The target was a bacterial heavy-metal-associated domain-containing protein.

Target sequence: MNDTALKNKVIQTLLDIIPHLEIAHHIPGRIRLRISFSGIESLQGVDLGNHVNQIPGILSVRVNALALSAVVEYDPERLDPGLWEALAGLKDRPEQTKEVVDRLLALWG

Starting nanobody, numbered sequentially along the chain: QVQLQESGGGLVQAGGSLRLSCAVSGITFSDYLMYWYRQAPGKQRELVAIILTSGSTNYADSAKGRFTISRDNTKNTVYLQMDNLKPEDTAVYYCNAYQLGRDYWGQGTQVTVSS

Backbone model:
Amino acid sequence: MNDTALKNKVIQTLLDIIPHLEIAHHIPGRIRLRISFSGIESLQGVDLGNHVNQIPGILSVRVNALALSAVVEYDPERLDPGLWEALAGLKDRPEQTKEVVDRLLALWG
Amino acid sequence: QVQLQESGGGLVQAGGSLRLSCAVSGITFSDYLMYWYRQAPGKQRELVAIILTSGSTNYADSAKGRFTISRDNTKNTVYLQMDNLKPEDTAVYYCNAYQLGRDYWGQGTQVTVSS
Repeated sequence: MNDTALKNKVIQTLLDIIPHLEIAHHIPGRIRLRISFSGIESLQGVDLGNHVNQIPGILSVRVNALALSAVVEYDPERLDPGLWEALAGLKDRPEQTKEVVDRLLALWG
Repeated sequence: QVQLQESGGGLVQAGGSLRLSCAVSGITFSDYLMYWYRQAPGKQRELVAIILTSGSTNYADSAKGRFTISRDNTKNTVYLQMDNLKPEDTAVYYCNAYQLGRDYWGQGTQVTVSS
């Protein structure tokens, strides 16, 4: 998979999974995510940790499948903590999608 | 050459329905996010609907429950089914394709909803 195709796959996967995730707890550098019951089937077969790990600034992704949760540790100087909040808000503000995608794409640049 | 060509607009009475189509050429259509936007006279262009490469959709509040976006990757076409149309839906409707900063727009198709 070339670099452009990888970036597109990561971004598309994020956009597809975000409506099924909730921020349970967030401080700069560490975020806990919870998968809603409505999203369980939609996330079947998606390697959440693999796709999230491709994002520049991610340090680790730890998934607890039994608790339907994940903890992501990241470098807040590389990956703006506000970007996570912007992603989480897209389900309610879909008009911001291009702006958020542009912010994600800028991480590789 | 990238081309996005909208069709299906026209004049319809309030409460009626229209189906817009946007035929796309010159890109790998299945890799693009597809959007419908609209712009009424004297107003800013606003989002109507988004469809992801996976087929997942989202809508602006004004469109929820009345409009349905869909895509057919075998025909390189995105659609907007508009039901229960209201005079405030009167606008030029634009098809838009987006991938990784590549942003292509159609010329628009007029939708006019009379009372």

All structures and outcomes below came from computation, and none was measured experimentally.

The first candidate carried L52→Y in CDR2, where the leucine lay against the target's L15 and D16. Predicted binding was reduced. The tyrosine kept the L15 contact but no longer packed on D16, although the binder's T53 and S54 gained contacts there. The ring may have been too bulky for a spot that leucine fitted.

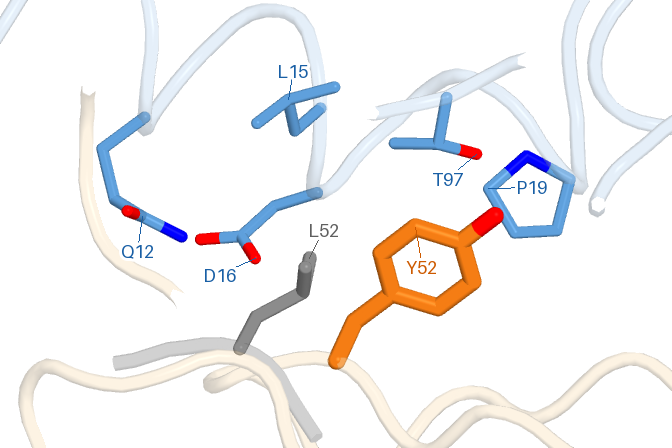
L52→Y near target Q12, L15 and D16, with the old side chain gray, the new one orange and target residues blue. These views use one predicted model apiece and draw its polar contacts as dashes; the text counts only contacts that most of the models share.

N96→F replaced a CDR3 asparagine that hydrogen-bonded to the target's K98. Computed binding went down. Phenylalanine packed on the lysine but could not accept a hydrogen bond from it. The binder's D103 gained packing on K98, while its Y35 lost packing there and its L33 lost target Q12, suggesting that the ring also disturbed its neighbors.

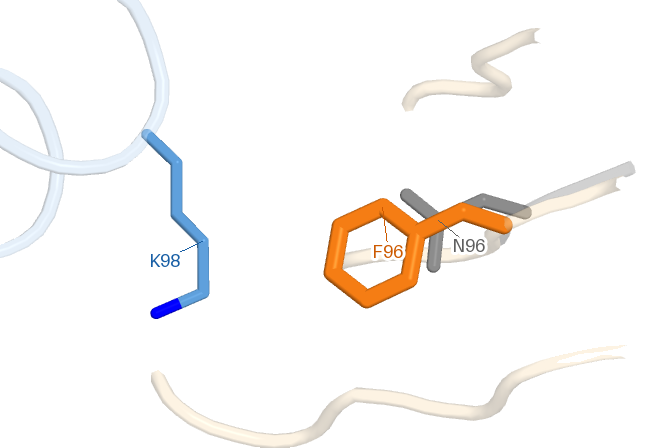
N96→F beside target K98.

In CDR2, S54 made a hydrogen bond to the target's D16, and the next candidate had S54→G. It was inferior by the score. Glycine only grazed D16, and the binder's L33, L52 and L100 each lost some packing. A serine hydroxyl is a good partner for a carboxylate, and removing it probably loosened the loop's hold.

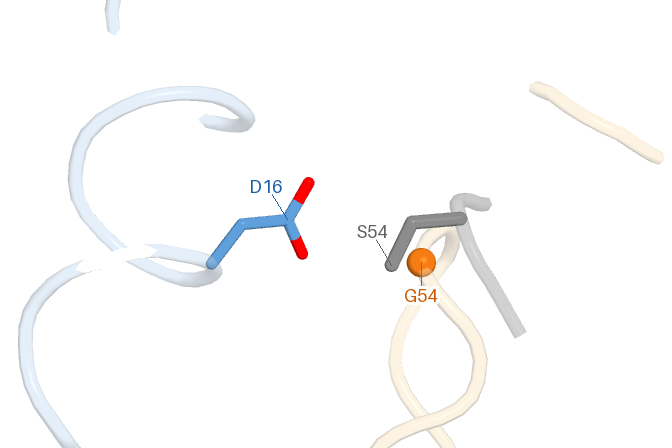
S54→G beside target D16.

Q99→T altered a CDR3 glutamine that only brushed the target's N8. Predicted binding was essentially unchanged, and the change was not kept. Threonine formed a hydrogen bond to N8, but such a bond may gain little when both partners could otherwise bond to water.

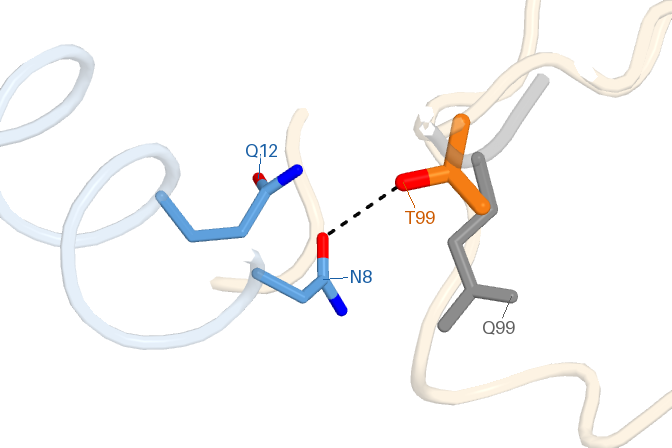
Q99→T with target N8 and Q12.

The CDR1 residue L33 rested on the target's Q12 and L15. With L33→M, predicted binding was improved, and this candidate became the baseline. Methionine touched the same residues, and the backbone of the binder's T53 gained a hydrogen bond to Q12. The flexible, unbranched side chain may have let CDR2 settle better against the helix.

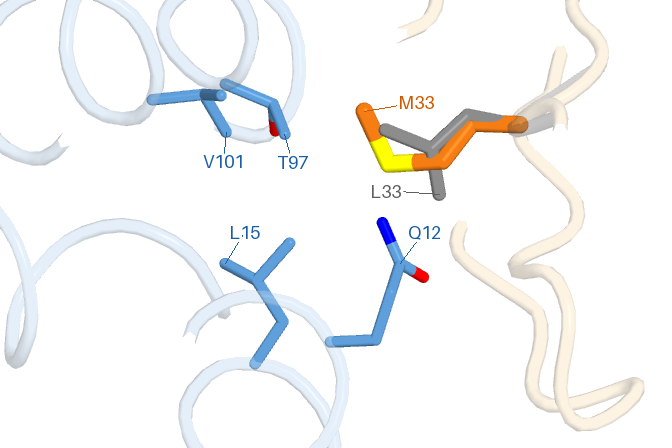
L33→M among target Q12, L15, T97 and V101.

L52→T put a small polar residue in place of the leucine covering target L15 and D16. The result was a predicted loss. Threonine hydrogen-bonded to D16 but gave up the packing, and the binder's Q99 lost the packing on target N8 that it had in this baseline. Taken with the tyrosine result, this suggested a need for a medium-sized nonpolar side chain.

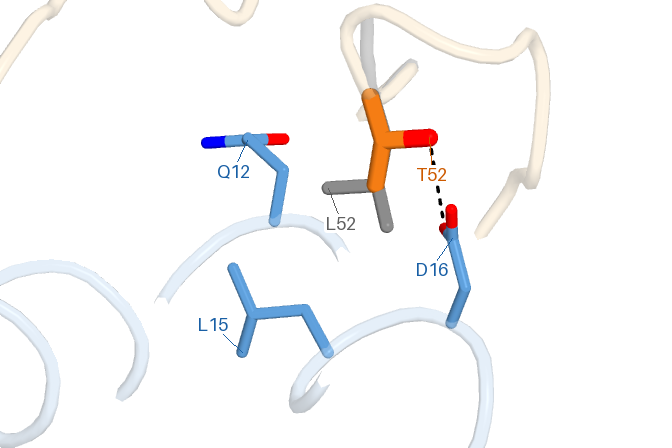
L52→T near target Q12, L15 and D16.

In CDR3, L100 packed against the target's T4, N8 and L105. Shortening it with L100→V lowered computed binding. Valine retained N8 and L105 but did not reach T4, and the backbone hydrogen bonds from binder D31 to target N8 and from binder T53 to target Q12 disappeared. Leucine's extra length seemed to help seat the binder along this helix.

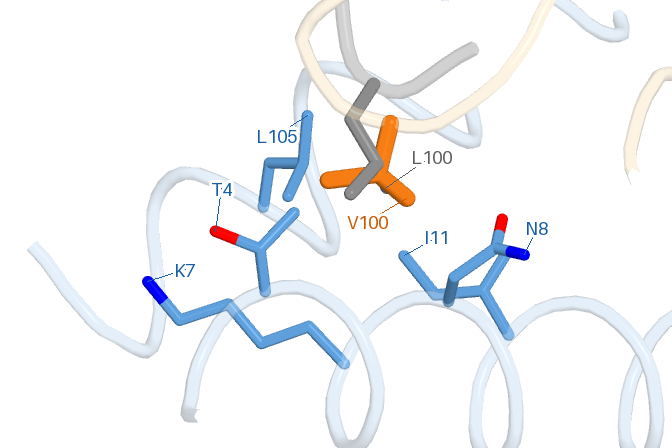
L100→V with target T4, K7, N8, I11 and L105.

Y98→V changed a CDR3 tyrosine that lay on the target's K98 and V101 and hydrogen-bonded to its D102. This candidate scored below the baseline. Valine made only glancing contact with K98. Tyrosine offers a broad ring for nonpolar carbons and a hydroxyl for an acid, and losing both probably accounted for the result.

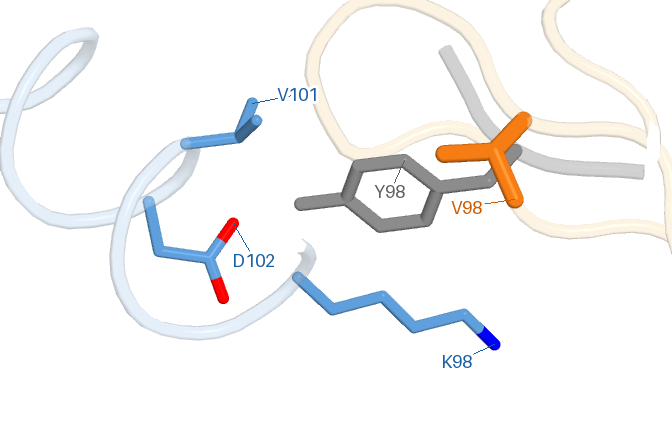
Y98→V facing target K98, V101 and D102.

Q99→N trimmed a methylene group from the binder glutamine packed on target N8. Predicted binding fell. Asparagine scarcely reached N8, and the backbone hydrogen bonds of the binder's D31 and T53 were again lost. Keeping the amide was apparently no substitute for keeping close contact with N8.

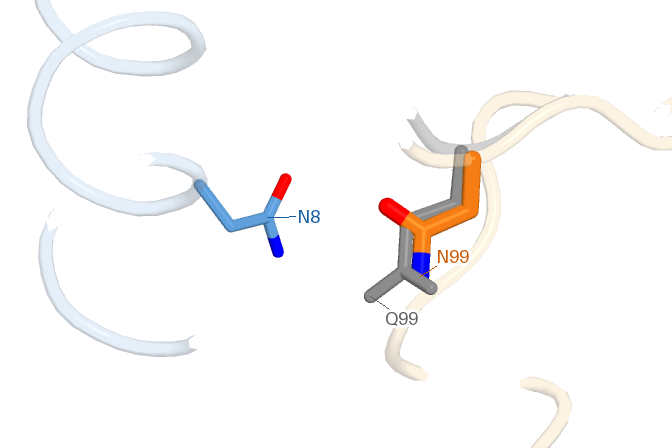
Q99→N beside target N8.

Y35, in CDR1, packed on the target's K98, and Y35→K exchanged its ring for a positive charge. The predicted loss was large. No reliable bound arrangement emerged, so the new contacts could not be read. Repulsion between the lysines, together with the missing aromatic surface, was a plausible cause.

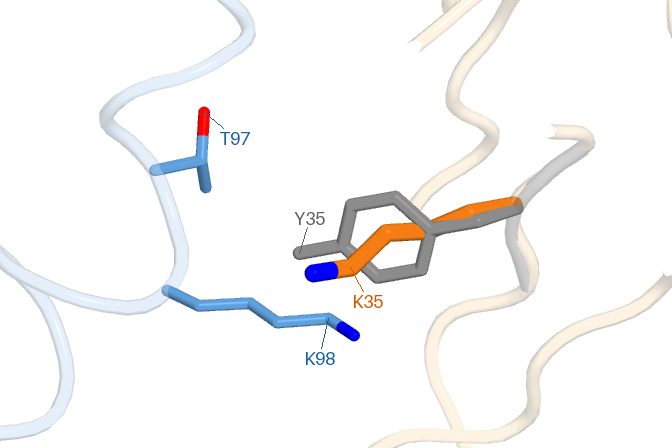
Y35→K near target T97 and K98, with the variant laid onto the baseline's pose.

L100→G removed the binder side chain that spanned target T4, N8 and L105. Computed binding dropped. Glycine came only loosely near N8, V101 and L105, and the same D31 and T53 backbone bonds vanished from the binder as with valine. Both results pointed to a need for nonpolar bulk here.

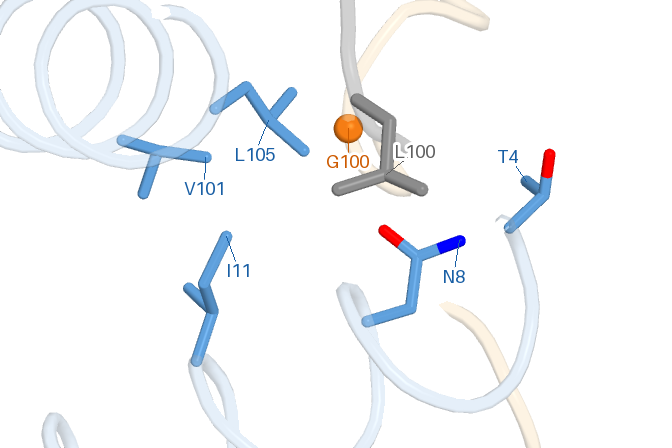
L100→G with target T4, N8, I11, V101 and L105.

The binder's R102, in CDR3, had only a marginal contact with target T4. R102→T left predicted binding about where it was, and the baseline stayed. Threonine made no lasting contact with the target, so the arginine had probably contributed little.

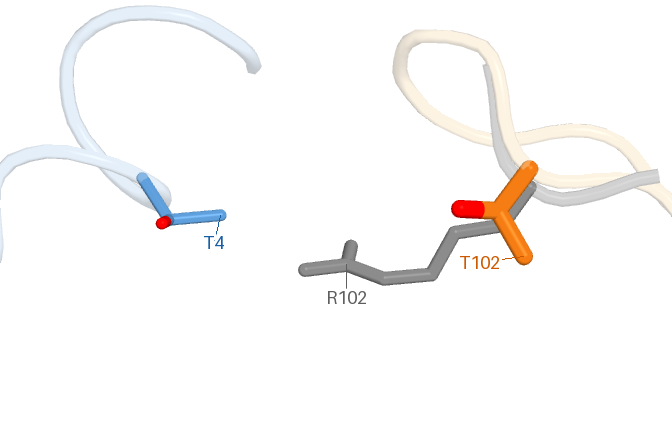
R102→T near target T4.

Next door, the binder's D103 formed a salt bridge with target K98. The D103→G candidate was inferior by the score. Glycine had no stable contact with the target, and the binder's L52 lost its packing on target D16. Depriving the lysine's charged tip of a polar partner was the likely cost.

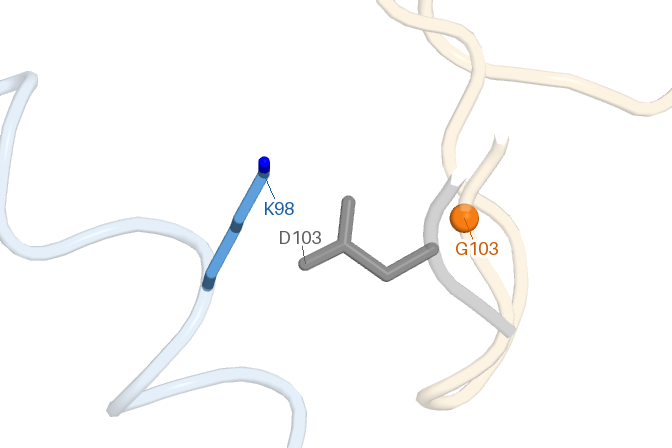
D103→G beside target K98.

Q99→M replaced the CDR3 glutamine resting on target N8 with a nonpolar residue of similar length. Computed binding went up, and the change joined L33→M in the baseline. Methionine also packed on N8, so the contacts alone did not explain the gain. It may have preserved glutamine's reach while avoiding the cost of partly burying an amide.

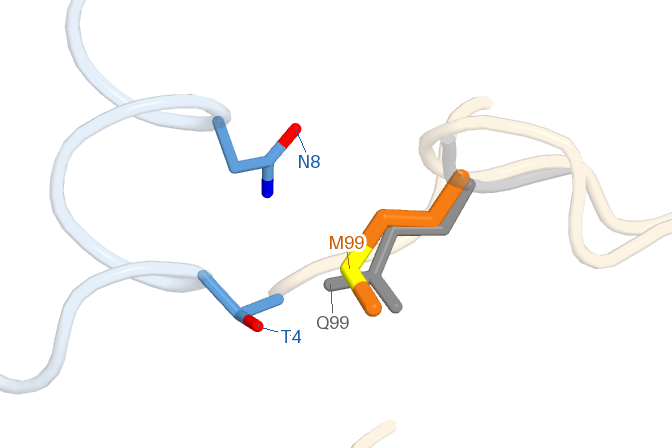
Q99→M with target T4 and N8.

Y98→V was then tried on this baseline, where the tyrosine still engaged target K98, V101 and D102. Predicted binding was reduced. As before, valine hardly met K98 and lost the other contacts, suggesting that the neighboring methionine could not make up for the tyrosine.

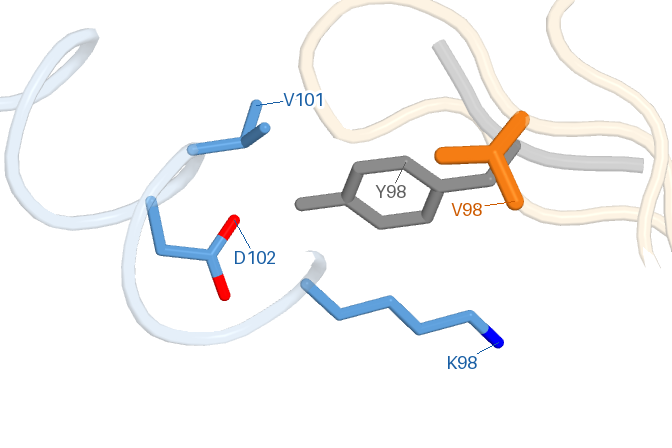
Y98→V with target K98, V101 and D102.

D31→S changed a CDR1 residue whose backbone hydrogen-bonded to the target's N8. The score was about level, and the change was not carried forward. Serine made the same bond. Because the contact came from the main chain, the side chain's charge probably mattered little.

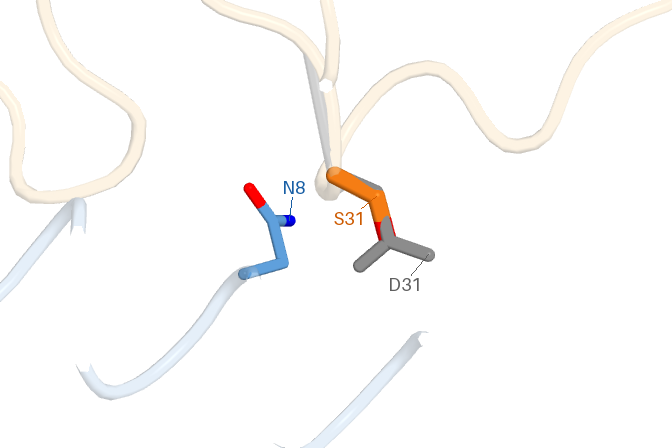
D31→S beside target N8.

D103→Q swapped the binder aspartate in the salt bridge to target K98 for a neutral amide. Predicted binding held steady, and the baseline was retained. Glutamine hydrogen-bonded to K98, as did the binder's framework residue Y37, while its Y98 gained a bond to that lysine's backbone. These bonds seemed to compensate for the lost charge.

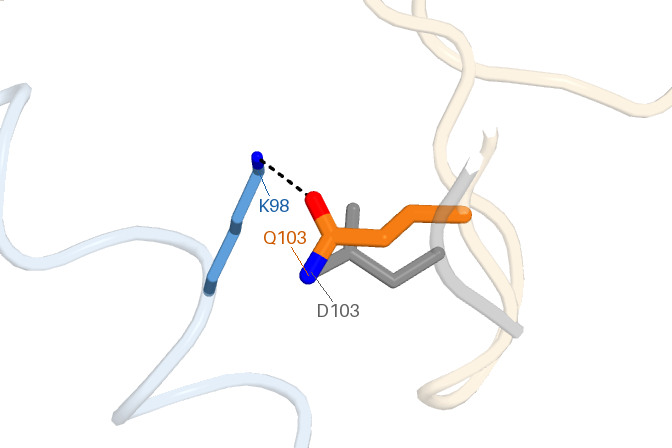
D103→Q beside target K98.

Y98→I placed a branched aliphatic residue where the binder's tyrosine met target K98, V101 and D102. Computed binding went down sharply. Isoleucine packed on K98 but reached neither V101 nor D102, so, like valine, it apparently could not do the work of the ring and hydroxyl. The contacts did not explain why the loss was larger than with valine.

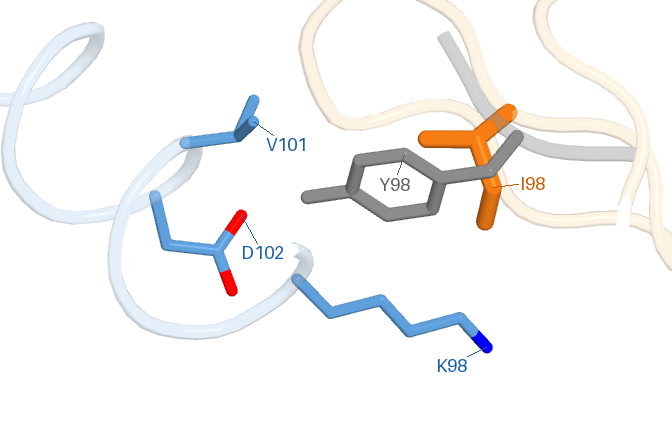
Y98→I facing target K98, V101 and D102.

D103→E lengthened the binder's acidic side chain paired with target K98. There was neither a clear predicted gain nor a loss, and the change was not adopted. Glutamate kept the salt bridge, and the binder's Y37 and Y98 added the same hydrogen bonds seen with glutamine. The position appeared to tolerate different lengths and charges, provided the lysine had a polar partner.

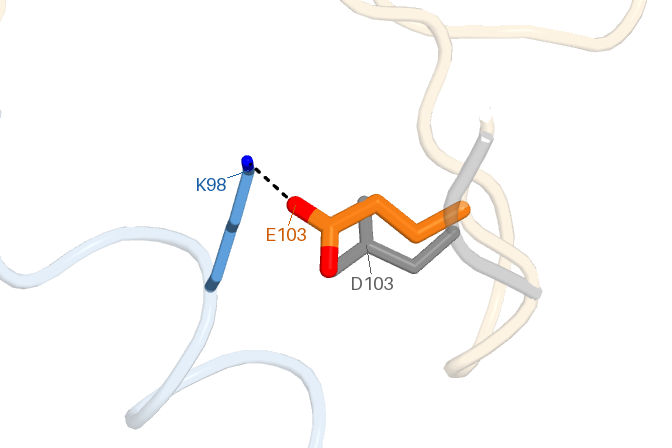
D103→E beside target K98.

The best design overall was L33→M/Q99→M. It was far superior to the starting nanobody by the score, and its interface was predicted with confidence.

Final sequence: QVQLQESGGGLVQAGGSLRLSCAVSGITFSDYMMYWYRQAPGKQRELVAIILTSGSTNYADSAKGRFTISRDNTKNTVYLQMDNLKPEDTAVYYCNAYMLGRDYWGQGTQVTVSS

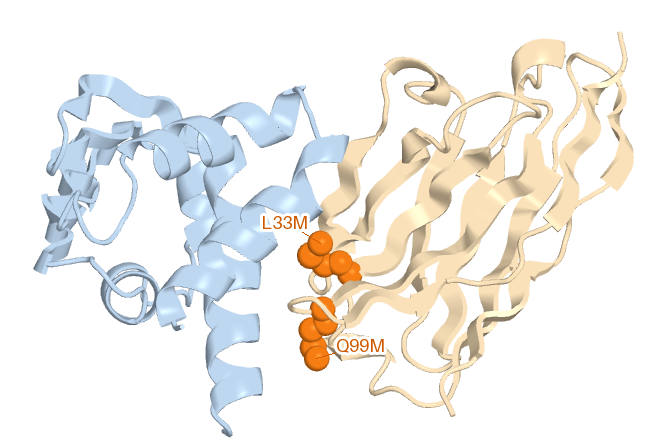
The whole final complex, with the target pale blue, the binder pale orange and the side chains that differ from the start as orange spheres.

The predictions favored a binder that spanned two helical stretches of the target, from T4 to D16 and from L90 to L105. On the second, target K98 was the focus. The binder's Y35, Y37 and Y98 packed against it, while N96 and D103 met its charged end. Tyrosine was preferred at binder position 98, where it also reached target V101 and D102, and asparagine was preferred to phenylalanine at 96. Position 103 accepted aspartate, glutamate or glutamine. The binder's L47, I50 and N58 covered the area around target P94, though they were never varied.

Along the first stretch, the predictions favored nonpolar side chains with enough reach: methionine at binder position 33 against target Q12 and L15, methionine at 99 against N8, leucine at 52 over L15 and D16, and leucine at 100 across T4, K7, N8 and L105. Hydroxyls supplied the polar contacts, with the binder's S54 and S56 bonding to target D16 and its T53 to Q12. Binder positions 31 and 102 each tolerated the substitution tried.

The changes most disfavored by the predictions were lysine at binder position 35, beside the target's own lysine, and isoleucine at 98. Also disfavored were valine at 98, phenylalanine at 96, asparagine at 99, a shorter residue at 100, tyrosine or threonine at 52, and glycine at 54 or 103. An added hydrogen bond did not by itself improve predicted binding, and both gains came from methionines that packed where their predecessors had.